Interviewer: The target is a GIY-YIG domain-containing protein from a Puniceicoccaceae bacterium.

Target sequence: MSSYSQSGTWSVYIIRCADSTLYTGISTNVTRRFEEHTSSSPRSAKYLRGRTPLELIYAKEIGTQSEATIEERRIKALTKAQKLNLVAELS

Starting antibody Fv, numbered sequentially along each chain: VH: DVQLQESGPGLVKPSQSLSLTCTVTGYSITRGGYWNWIRQFPGNELEWMGYIHFLGFTAYNPSLKSRISITRDTSKNQFFLQLNPVTTEDTATYYCARSIFGSSGFAYWGQGTLVTVSA VL: DIKMTQSPSLMSASPGEKVTMTCSASSSSPYLYWYQQKPRSSPKPWIYLISKLASGVPARFSGSGSGTSYSLTISSMEAEDAATYYCQQHFIPRITFGAGTKLEIK

Folding the sequences together gives this model.
């Protein structure tokens, strides 16, 4: 970042793949990132290529990139059932 | 608690547009979940019509895709159904409902509103 | 398009009787749900993710299945279980309901 405030709140998100597997990522703009994943963009994640169609099932604002990275790692370590429970807790 | 309430005209003429509003209280439609329209025909068959996702993505039942639009007004915490044109076969009770993927499904429903399509 | 077939469309059972109804899908997904609906009420969540009971659902209910074939079972029928039951599948991007099984008490 330059010396100016560049406000970017990092979010964690979960995508459901066509094979029913779950992918976890982080971004400052989940909408844009999901659109990249659903397109033929070279920015799409390697894991998600070939697993379309995709569905965004979870997003939560976290804070700094460091905090979101920690949360991403925690979520990736969860079982599929535990990830689905996390999605259910949005209510 | 999340509460959903449908509103709109109960009678619509064939070839015209059906417009319904779902007013949501107790939860922001931009915070999470899927904001759905579901209808139930006089023979009790349920049909999922479509949703608007909390980030604004939409998905529609392919059988309705040429006729349906779901939009929202996040400042009023409302989402909307437009079905155009309608026929008498669109007579049904219309529900709005919230779902969360991987959870208990459609846990929160409105009371439903009967829409009759008749000349 | 994805079709869900429920069988039977209508059944009845005596108190204490075991009840089983089925739902067949045109394609496989673990995101399968069951709803209970009584007259003049909206459907209520009953079973989610094939076999998990929604909050407040009596333990006599169970769900099972794999692939394209799923069942809802009541181990011992009670009068309050008389209702219509719908299965529903969440497949990307669409959501599809079965036509329902109406369960009556004898």
């Amino acid at each position: 970042m330059s010396s100016y405030s560049q406000s970017g709140t990092w979010s964690v998100y979960i995508i459901r793949c066509a094979d029913s597997t779950l992918y976890t990522g982080i971004s400052t703009n989940v909408t844009r990132r999901f659109e990249e994943h659903t397109s033929s963009s070279p920015r799409s994640a390697k894991y998600l290529r070939g697993r379309t169609p995709l569905e965004l099932i979870y997003a939560k604002e976290i804070g700094t990139q460091s905090e979101a990275t920690i949360e991403e790692r925690r979520i990736k370590a969860l079982t599929k059932a535990q990830k689905l429970n996390l999605v259910a807790e949005l209510s | 608690d999340v509460q959903l309430q449908e509103s709109g005209p109960g009678l619509v003429k064939p070839s015209q547009s059906l417009s319904l509003t779902c007013t949501v209280t107790g939860y922001s439609i931009t915070r999470g979940g899927y904001w759905n329209w579901i209808r139930q025909f006089p023979g009790n068959e349920l049909e999922w019509m479509g949703y608007i996702h909390f980030l604004g993505f939409t998905a529609y039942n392919p059988s309705l895709k040429s006729r349906i639009s779901i939009t929202r007004d996040t400042s009023k915490n409302q989402f909307f159904l437009q079905l155009n044109p309608v026929t008498t076969e669109d007579t049904a009770t219309y529900y709005c409902a919230r779902s969360i993927f991987g959870s208990s499904g459609f846990a929160y429903w409105g009371q439903g509103t009967l829409v009759t399509v008749s000349a | 398009d994805i079709k869900m077939t429920q069988s039977p469309s209508l059944m009845s059972a005596s108190p204490g009787e075991k009840v089983t109804m089925t739902c067949s899908a045109s394609s496989s997904s673990p995101y399968l749900y069951w709803y209970q609906q009584k007259p003049r009420s909206s459907p209520k969540p009953w079973i989610y993710l094939i076999s998990k009971l929604a909050s407040g659902v009596p333990a006599r209910f169970s769900g099972s299945g794999s692939g394209t074939s799923y069942s809802l079972t009541i181990s011992s029928m009670e009068a309050e279980d008389a209702a219509t039951y719908y299965c529903q599948q969440h497949f990307i991007p669409r959501i599809t309901f079965g036509a329902g099984t109406k369960l009556e008490i004898k």

Designer: All structures and effects here are computed predictions, not measurements, and real binding may differ.

Interviewer: Should a candidate with H:p.Arg98Trp in the heavy chain and L:p.Ser29Tyr in the light chain be considered a downgrade from the starting design, our template?

Designer: Yes, a large predicted downgrade. H:Arg98 in CDR-H3 rests against target Ser91, and L:Ser29 in CDR-L1 grazes target Arg16. The candidate has no reliable pose, so its contacts are unknown, though the rings may be too bulky.

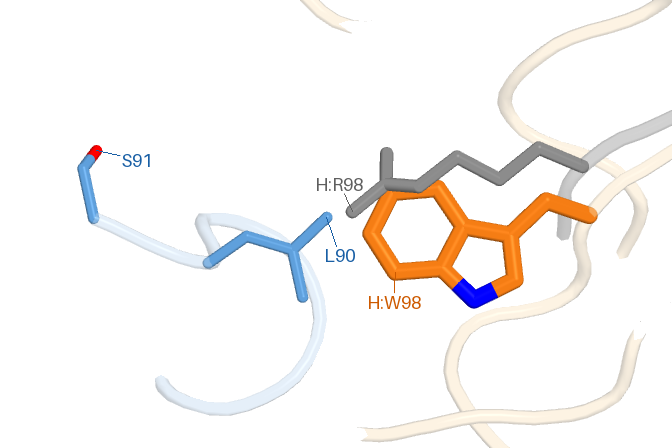
H:p.Arg98Trp near target Leu90 and Ser91, with the old side chain gray, the new one orange and target residues blue. These views use one predicted model apiece and draw its polar contacts as dashes; a bond that most other predictions lack is treated as absent in the text.

Interviewer: How would H:p.Phe54Arg, H:p.Leu55His, H:p.Ile100Met and L:p.Phe91Asn change the interaction?

Designer: They are predicted to weaken it. In CDR-H2, H:Phe54 lies on target Ala59, and H:Leu55 on target Val30 and Leu56. H:Ile100 meets target Val87 and Ser91, while L:Phe91 in CDR-L3 only skims target Arg16. Added polarity may disturb this largely nonpolar packing, but the pose is uncertain.

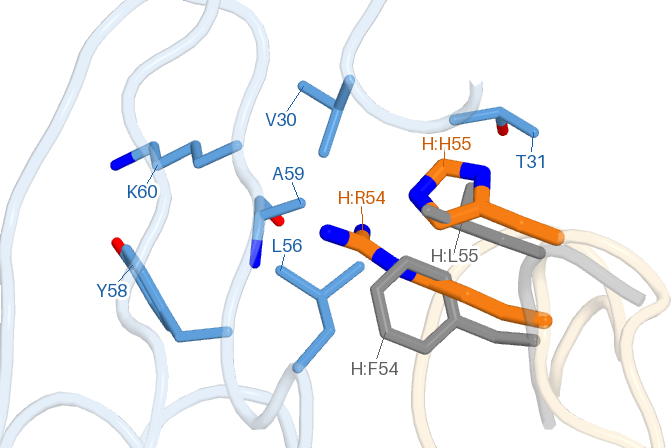
H:p.Leu55His and H:p.Phe54Arg overlaid on the template's pose, near target Val30, Leu56 and Ala59.

Interviewer: Evaluate the effect of H:p.Phe54Leu and H:p.Ser103Ala on affinity.

Designer: Predicted affinity decreases. The changes remove the ring over target Ala59 and the hydroxyl of H:Ser103, which sits against target Ala88. A flat ring may suit the first site, though no dependable pose emerges to show it.

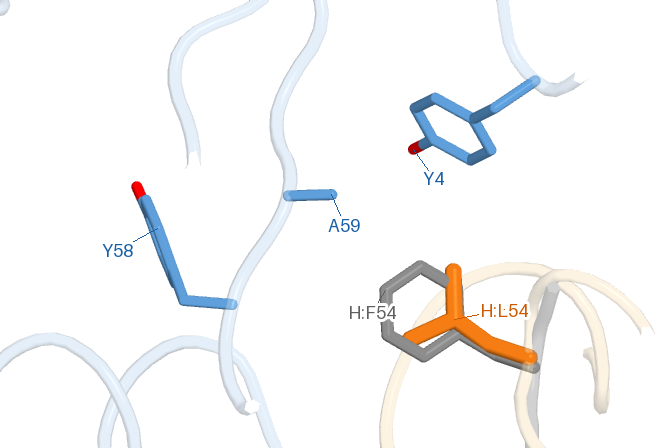
H:p.Phe54Leu near target Tyr4, Tyr58 and Ala59.

Interviewer: Do H:p.Arg98Thr and L:p.Ile92Leu weaken binding?

Designer: Yes, the prediction says they do, and leaves the pose unsettled. Threonine lacks arginine's charge and reach toward target Ser91. L:Ile92 nestles among target Arg16, Cys17, Pro53, Leu54 and Glu55, and leucine, branching farther from the backbone, may fit less well.

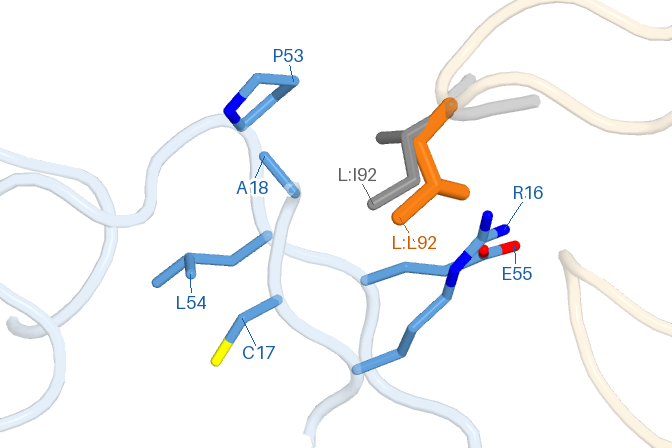
L:p.Ile92Leu overlaid on the template's pose, near target Arg16, Pro53 and Glu55.

Interviewer: Can a candidate with H:p.Phe54Trp, H:p.Phe57Tyr, H:p.Ile100Thr and L:p.Ile92Tyr out-bind the template?

Designer: No, it is predicted to fall far short. Position H:54 grows, H:100 turns polar beside target Val87, and a ring replaces the closely surrounded L:Ile92. H:Phe57, which lies along target Thr31, Phe34 and Glu35, gains a hydroxyl. Crowding is plausible, but I have no trustworthy pose.

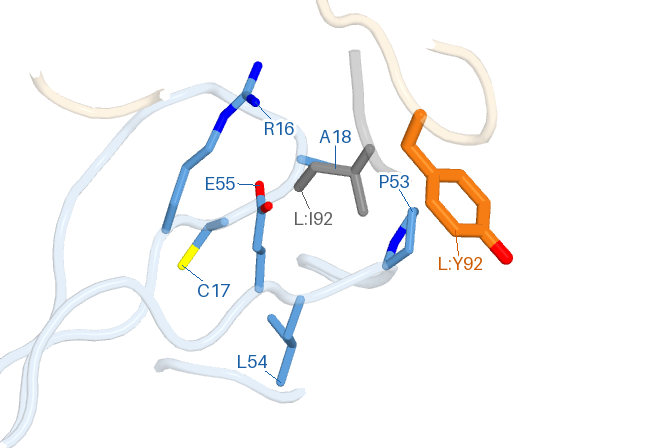
L:p.Ile92Tyr overlaid on the template's pose, near target Arg16, Pro53 and Leu54.

Interviewer: Would H:p.Phe57Ala, H:p.Arg98Ser, H:p.Phe101Arg and L:p.Phe91Tyr be a downgrade?

Designer: Yes, a steep predicted one, with no clear docking. Alanine and serine shorten side chains that touch the target, and L:91 gains a hydroxyl. H:Phe101 in CDR-H3 contacts target Arg16, Ile57 and Leu84, so arginine there could put positive charge beside another arginine and nonpolar groups. The effects cannot be separated.

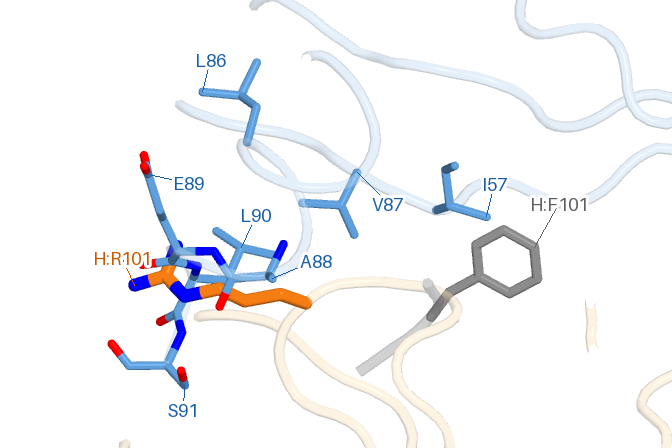
H:p.Phe101Arg overlaid on the template's pose, with target Ile57, Val87 and Leu90.

Interviewer: What would H:p.Arg31Leu and H:p.Phe57Tyr do to the interaction?

Designer: They are expected to weaken it. H:Arg31 in CDR-H1 just brushes target Leu90, and tyrosine adds a hydroxyl to the ring by target Phe34 and Glu35. The new pose is unreliable, and the old contacts don't explain the loss.

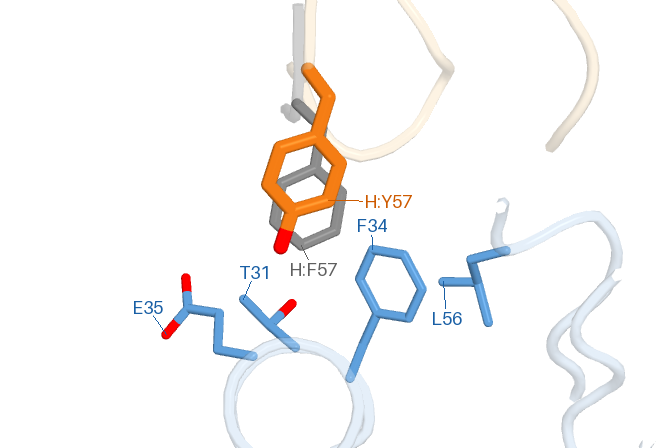
H:p.Phe57Tyr near target Thr31, Phe34 and Glu35.

Interviewer: How do H:p.Tyr51Leu and H:p.Leu55Trp affect affinity?

Designer: Predicted affinity drops sharply. H:Tyr51 in CDR-H2 lightly touches target Glu55, and leucine cannot hydrogen-bond to that carboxylate. Tryptophan may also overfill the space by target Val30 and Leu56. Without a firm pose, both are inferences.

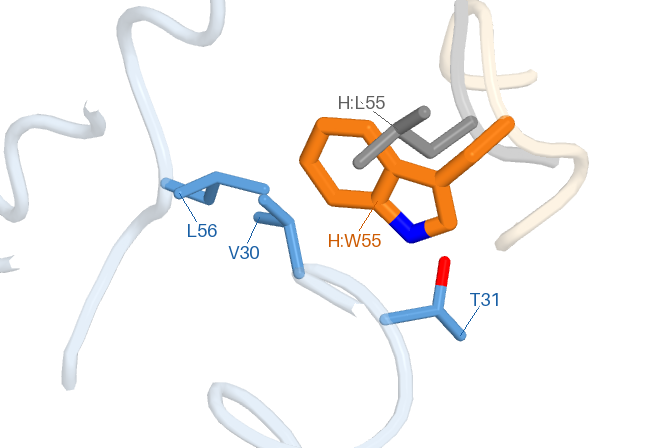
H:p.Leu55Trp overlaid on the template's pose, near target Val30, Thr31 and Leu56.

Interviewer: Is binding weakened by H:p.Gly32Lys and L:p.Ser29Arg?

Designer: Yes, greatly in the prediction, which finds no convincing pose. H:Gly32 has no lasting target contact, but its flexibility may help shape CDR-H1. Arginine at L:29 might repel target Arg16.

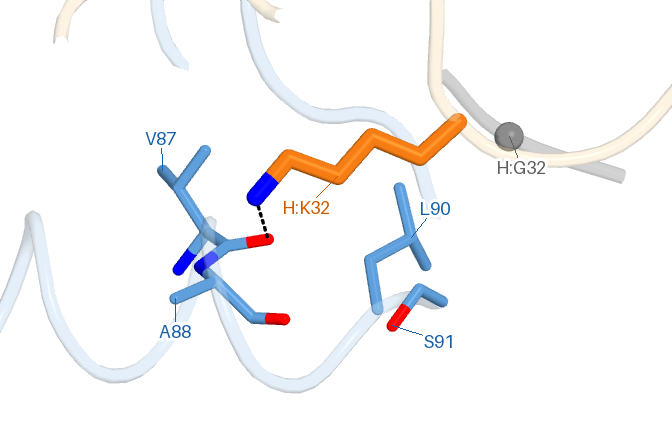
H:p.Gly32Lys with target Val87, Ala88, Leu90 and Ser91.

Interviewer: Can H:p.Phe101Trp with L:p.Tyr31His beat the template?

Designer: No, it is predicted to trail far behind. H:Phe101 and L:Tyr31, in CDR-L1, both lean on target Arg16 and Leu84. Enlarging one ring and shrinking the other may spoil their joint fit, although the new arrangement is unresolved.

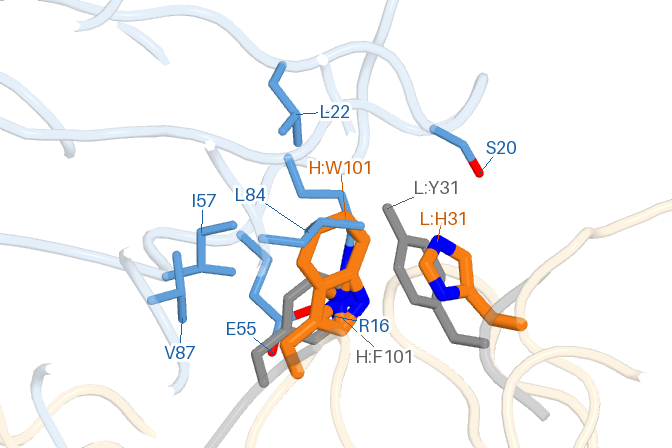
H:p.Phe101Trp and L:p.Tyr31His near target Arg16, Ile57 and Leu84.

Interviewer: Is a candidate with H:p.Ser104Pro and L:p.Ile92Val a downgrade?

Designer: No, a predicted upgrade, and it becomes the template. L:Val92 keeps isoleucine's contacts with target Arg16, Pro53, Leu54 and Glu55, and trades Cys17 for Ala18. L:Pro93 now meets target Glu55, while H:Tyr34 loses its hydrogen bond to that residue. Valine branches next to the backbone like isoleucine, which leucine and tyrosine do not, so that compact shape may matter. Position H:104 has no steady contact before or after, but proline could stiffen CDR-H3, so either change may be responsible.

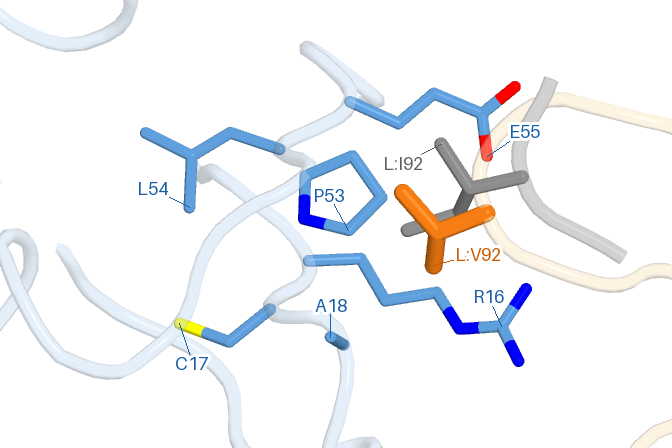
L:p.Ile92Val near target Arg16, Ala18, Pro53 and Glu55.

Interviewer: How would H:p.Tyr34Ala and H:p.Phe57His alter the interaction?

Designer: Its predicted strength hardly changes, so the template stays. Alanine gives up tyrosine's packing on target Glu55 and its hydrogen bond to the target Leu56 backbone. Histidine keeps target Phe34 and Glu35 but loses Thr31 and Leu56. H:Tyr51 and H:Phe101 now lie against target Glu55, perhaps compensating, though H:Phe101 leaves target Leu84.

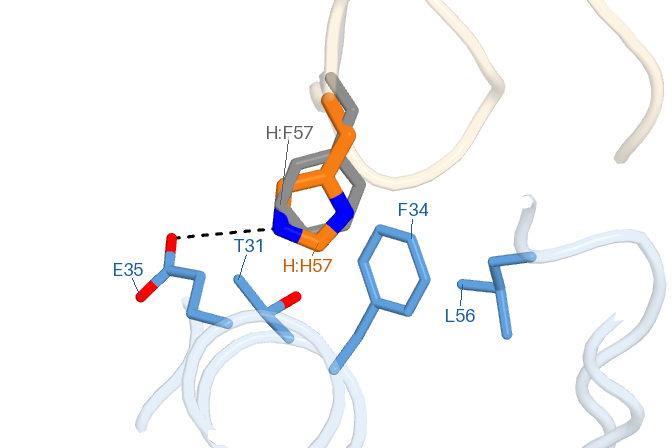
H:p.Phe57His near target Thr31, Phe34, Glu35 and Leu56.

Interviewer: Evaluate the effect of H:p.His53Phe and L:p.Phe91Leu on affinity.

Designer: Predicted affinity increases greatly, and both enter the template. H:His53 in CDR-H2 touches target Leu56 and hydrogen-bonds to its backbone. Phenylalanine gives up the bond but covers both Leu56 and Ile57, suggesting that this stretch of target strand rewards nonpolar cover. L:Leu91 only grazes target Arg16, as its predecessor did, but its contribution cannot be excluded.

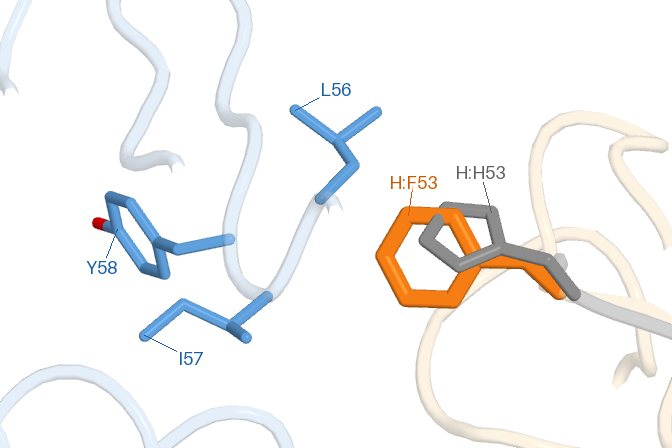
H:p.His53Phe near target Leu56, Ile57 and Tyr58.

Interviewer: Do H:p.Tyr27Leu and H:p.Phe101Trp weaken binding?

Designer: Yes, severely in the prediction. H:Tyr27 in CDR-H1 hydrogen-bonds to the target Leu90 backbone and touches target Ser91, whereas leucine holds neither. H:Trp101 retains target Arg16, Ile57 and Leu84. The visible loss is thus at H:27, but tryptophan at H:101 has now appeared in two much poorer candidates, so it may share the blame.

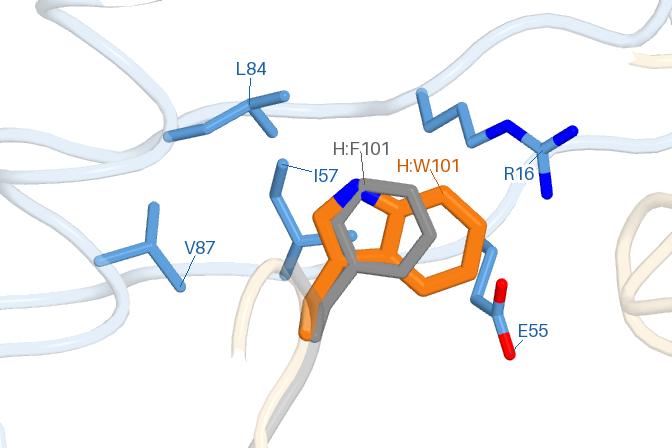
H:p.Phe101Trp near target Arg16, Ile57 and Leu84.

Interviewer: Can a candidate with H:p.Phe54His, H:p.Leu55Ile, H:p.Phe57Val and L:p.Pro93Gly out-bind the template?

Designer: Yes, it is predicted to, and it becomes the template. H:His54 keeps a ring on target Ala59 and adds a hydrogen bond to its backbone. H:Ile55 reaches target Tyr4 and Ala59 as well as Val30. H:Val57 keeps target Thr31, Phe34 and Leu56 but drops Glu35, so a ring seems unnecessary there. L:Gly93 trades proline's packing on target Pro53 and Glu55 for a backbone hydrogen bond to Glu55, plausibly through the amide hydrogen that proline lacks.

Elsewhere, H:Phe53 extends to target Tyr58 and H:Arg98 hydrogen-bonds to the target Leu90 backbone, while some packing is lost, including L:Tyr31 on target Leu84. No single change can claim the gain.

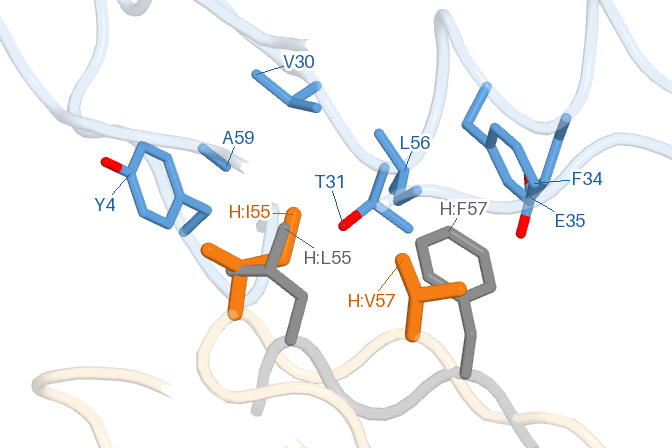
H:p.Leu55Ile and H:p.Phe57Val near target Tyr4, Val30, Phe34 and Leu56.

Interviewer: Should we consider H:p.Phe53Arg with H:p.Val57Ala a downgrade?

Designer: Yes, a large predicted one, without a credible pose. Arginine replaces the ring over target Leu56, Ile57 and Tyr58 with a flexible, charged chain, and alanine offers less surface to target Thr31, Phe34 and Leu56. Both probably reduce nonpolar packing.

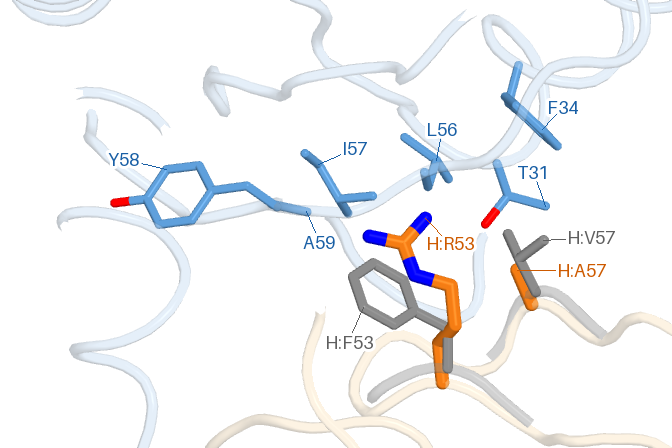
H:p.Phe53Arg and H:p.Val57Ala overlaid on the template's pose, near target Phe34, Leu56, Ile57 and Tyr58.

Interviewer: Which design is best overall?

Designer: The current template, predicted to be far better than the start, with a confidently modelled interface. It carries H:p.His53Phe, H:p.Phe54His, H:p.Leu55Ile, H:p.Phe57Val, H:p.Ser104Pro, L:p.Phe91Leu, L:p.Ile92Val and L:p.Pro93Gly.

Final sequence: VH: DVQLQESGPGLVKPSQSLSLTCTVTGYSITRGGYWNWIRQFPGNELEWMGYIFHIGVTAYNPSLKSRISITRDTSKNQFFLQLNPVTTEDTATYYCARSIFGSPGFAYWGQGTLVTVSA VL: DIKMTQSPSLMSASPGEKVTMTCSASSSSPYLYWYQQKPRSSPKPWIYLISKLASGVPARFSGSGSGTSYSLTISSMEAEDAATYYCQQHLVGRITFGAGTKLEIK

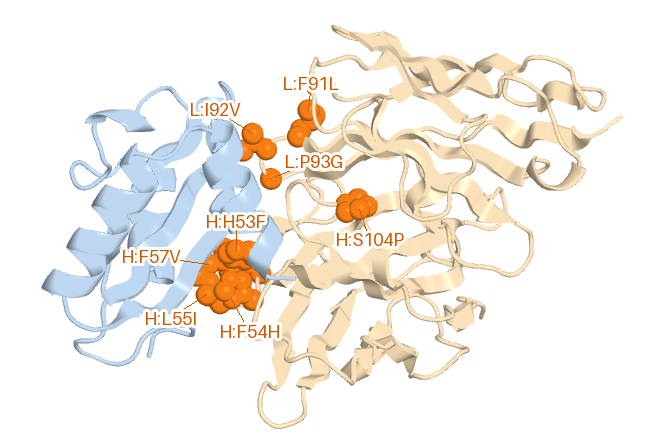
The final complex, with the target pale blue, the binder pale orange and side chains that differ from the start as orange spheres.

Interviewer: What does this target want from a binder?

Designer: The predictions favor nonpolar cover of the target strand from Leu56 to Ala59 and the neighboring helix bearing Val30 and Phe34. That means phenylalanine at H:53 and modest branched side chains at H:55 and H:57, with histidine at H:54 bonding to the strand's backbone.

Around target Arg16 and Glu55, they favor rings at H:101 and L:31, compact valine at L:92, and hydrogen bonds from H:Tyr51, L:His90 and the backbones of L:Leu91 and L:Gly93. At the target's C-terminal end, they favor H:Tyr27 and H:Arg98 bonding to the Leu90 backbone, with nonpolar H:Ile100 against Val87. H:Tyr34 bonds to the target Leu56 backbone but appears more replaceable.

They disfavor tryptophan at H:54, H:55, H:98 or H:101, arginine at H:53, H:54 or H:101, alanine at H:57, and losing H:Tyr27 or H:Arg98. Every candidate combines changes, so these preferences for single positions remain inferences.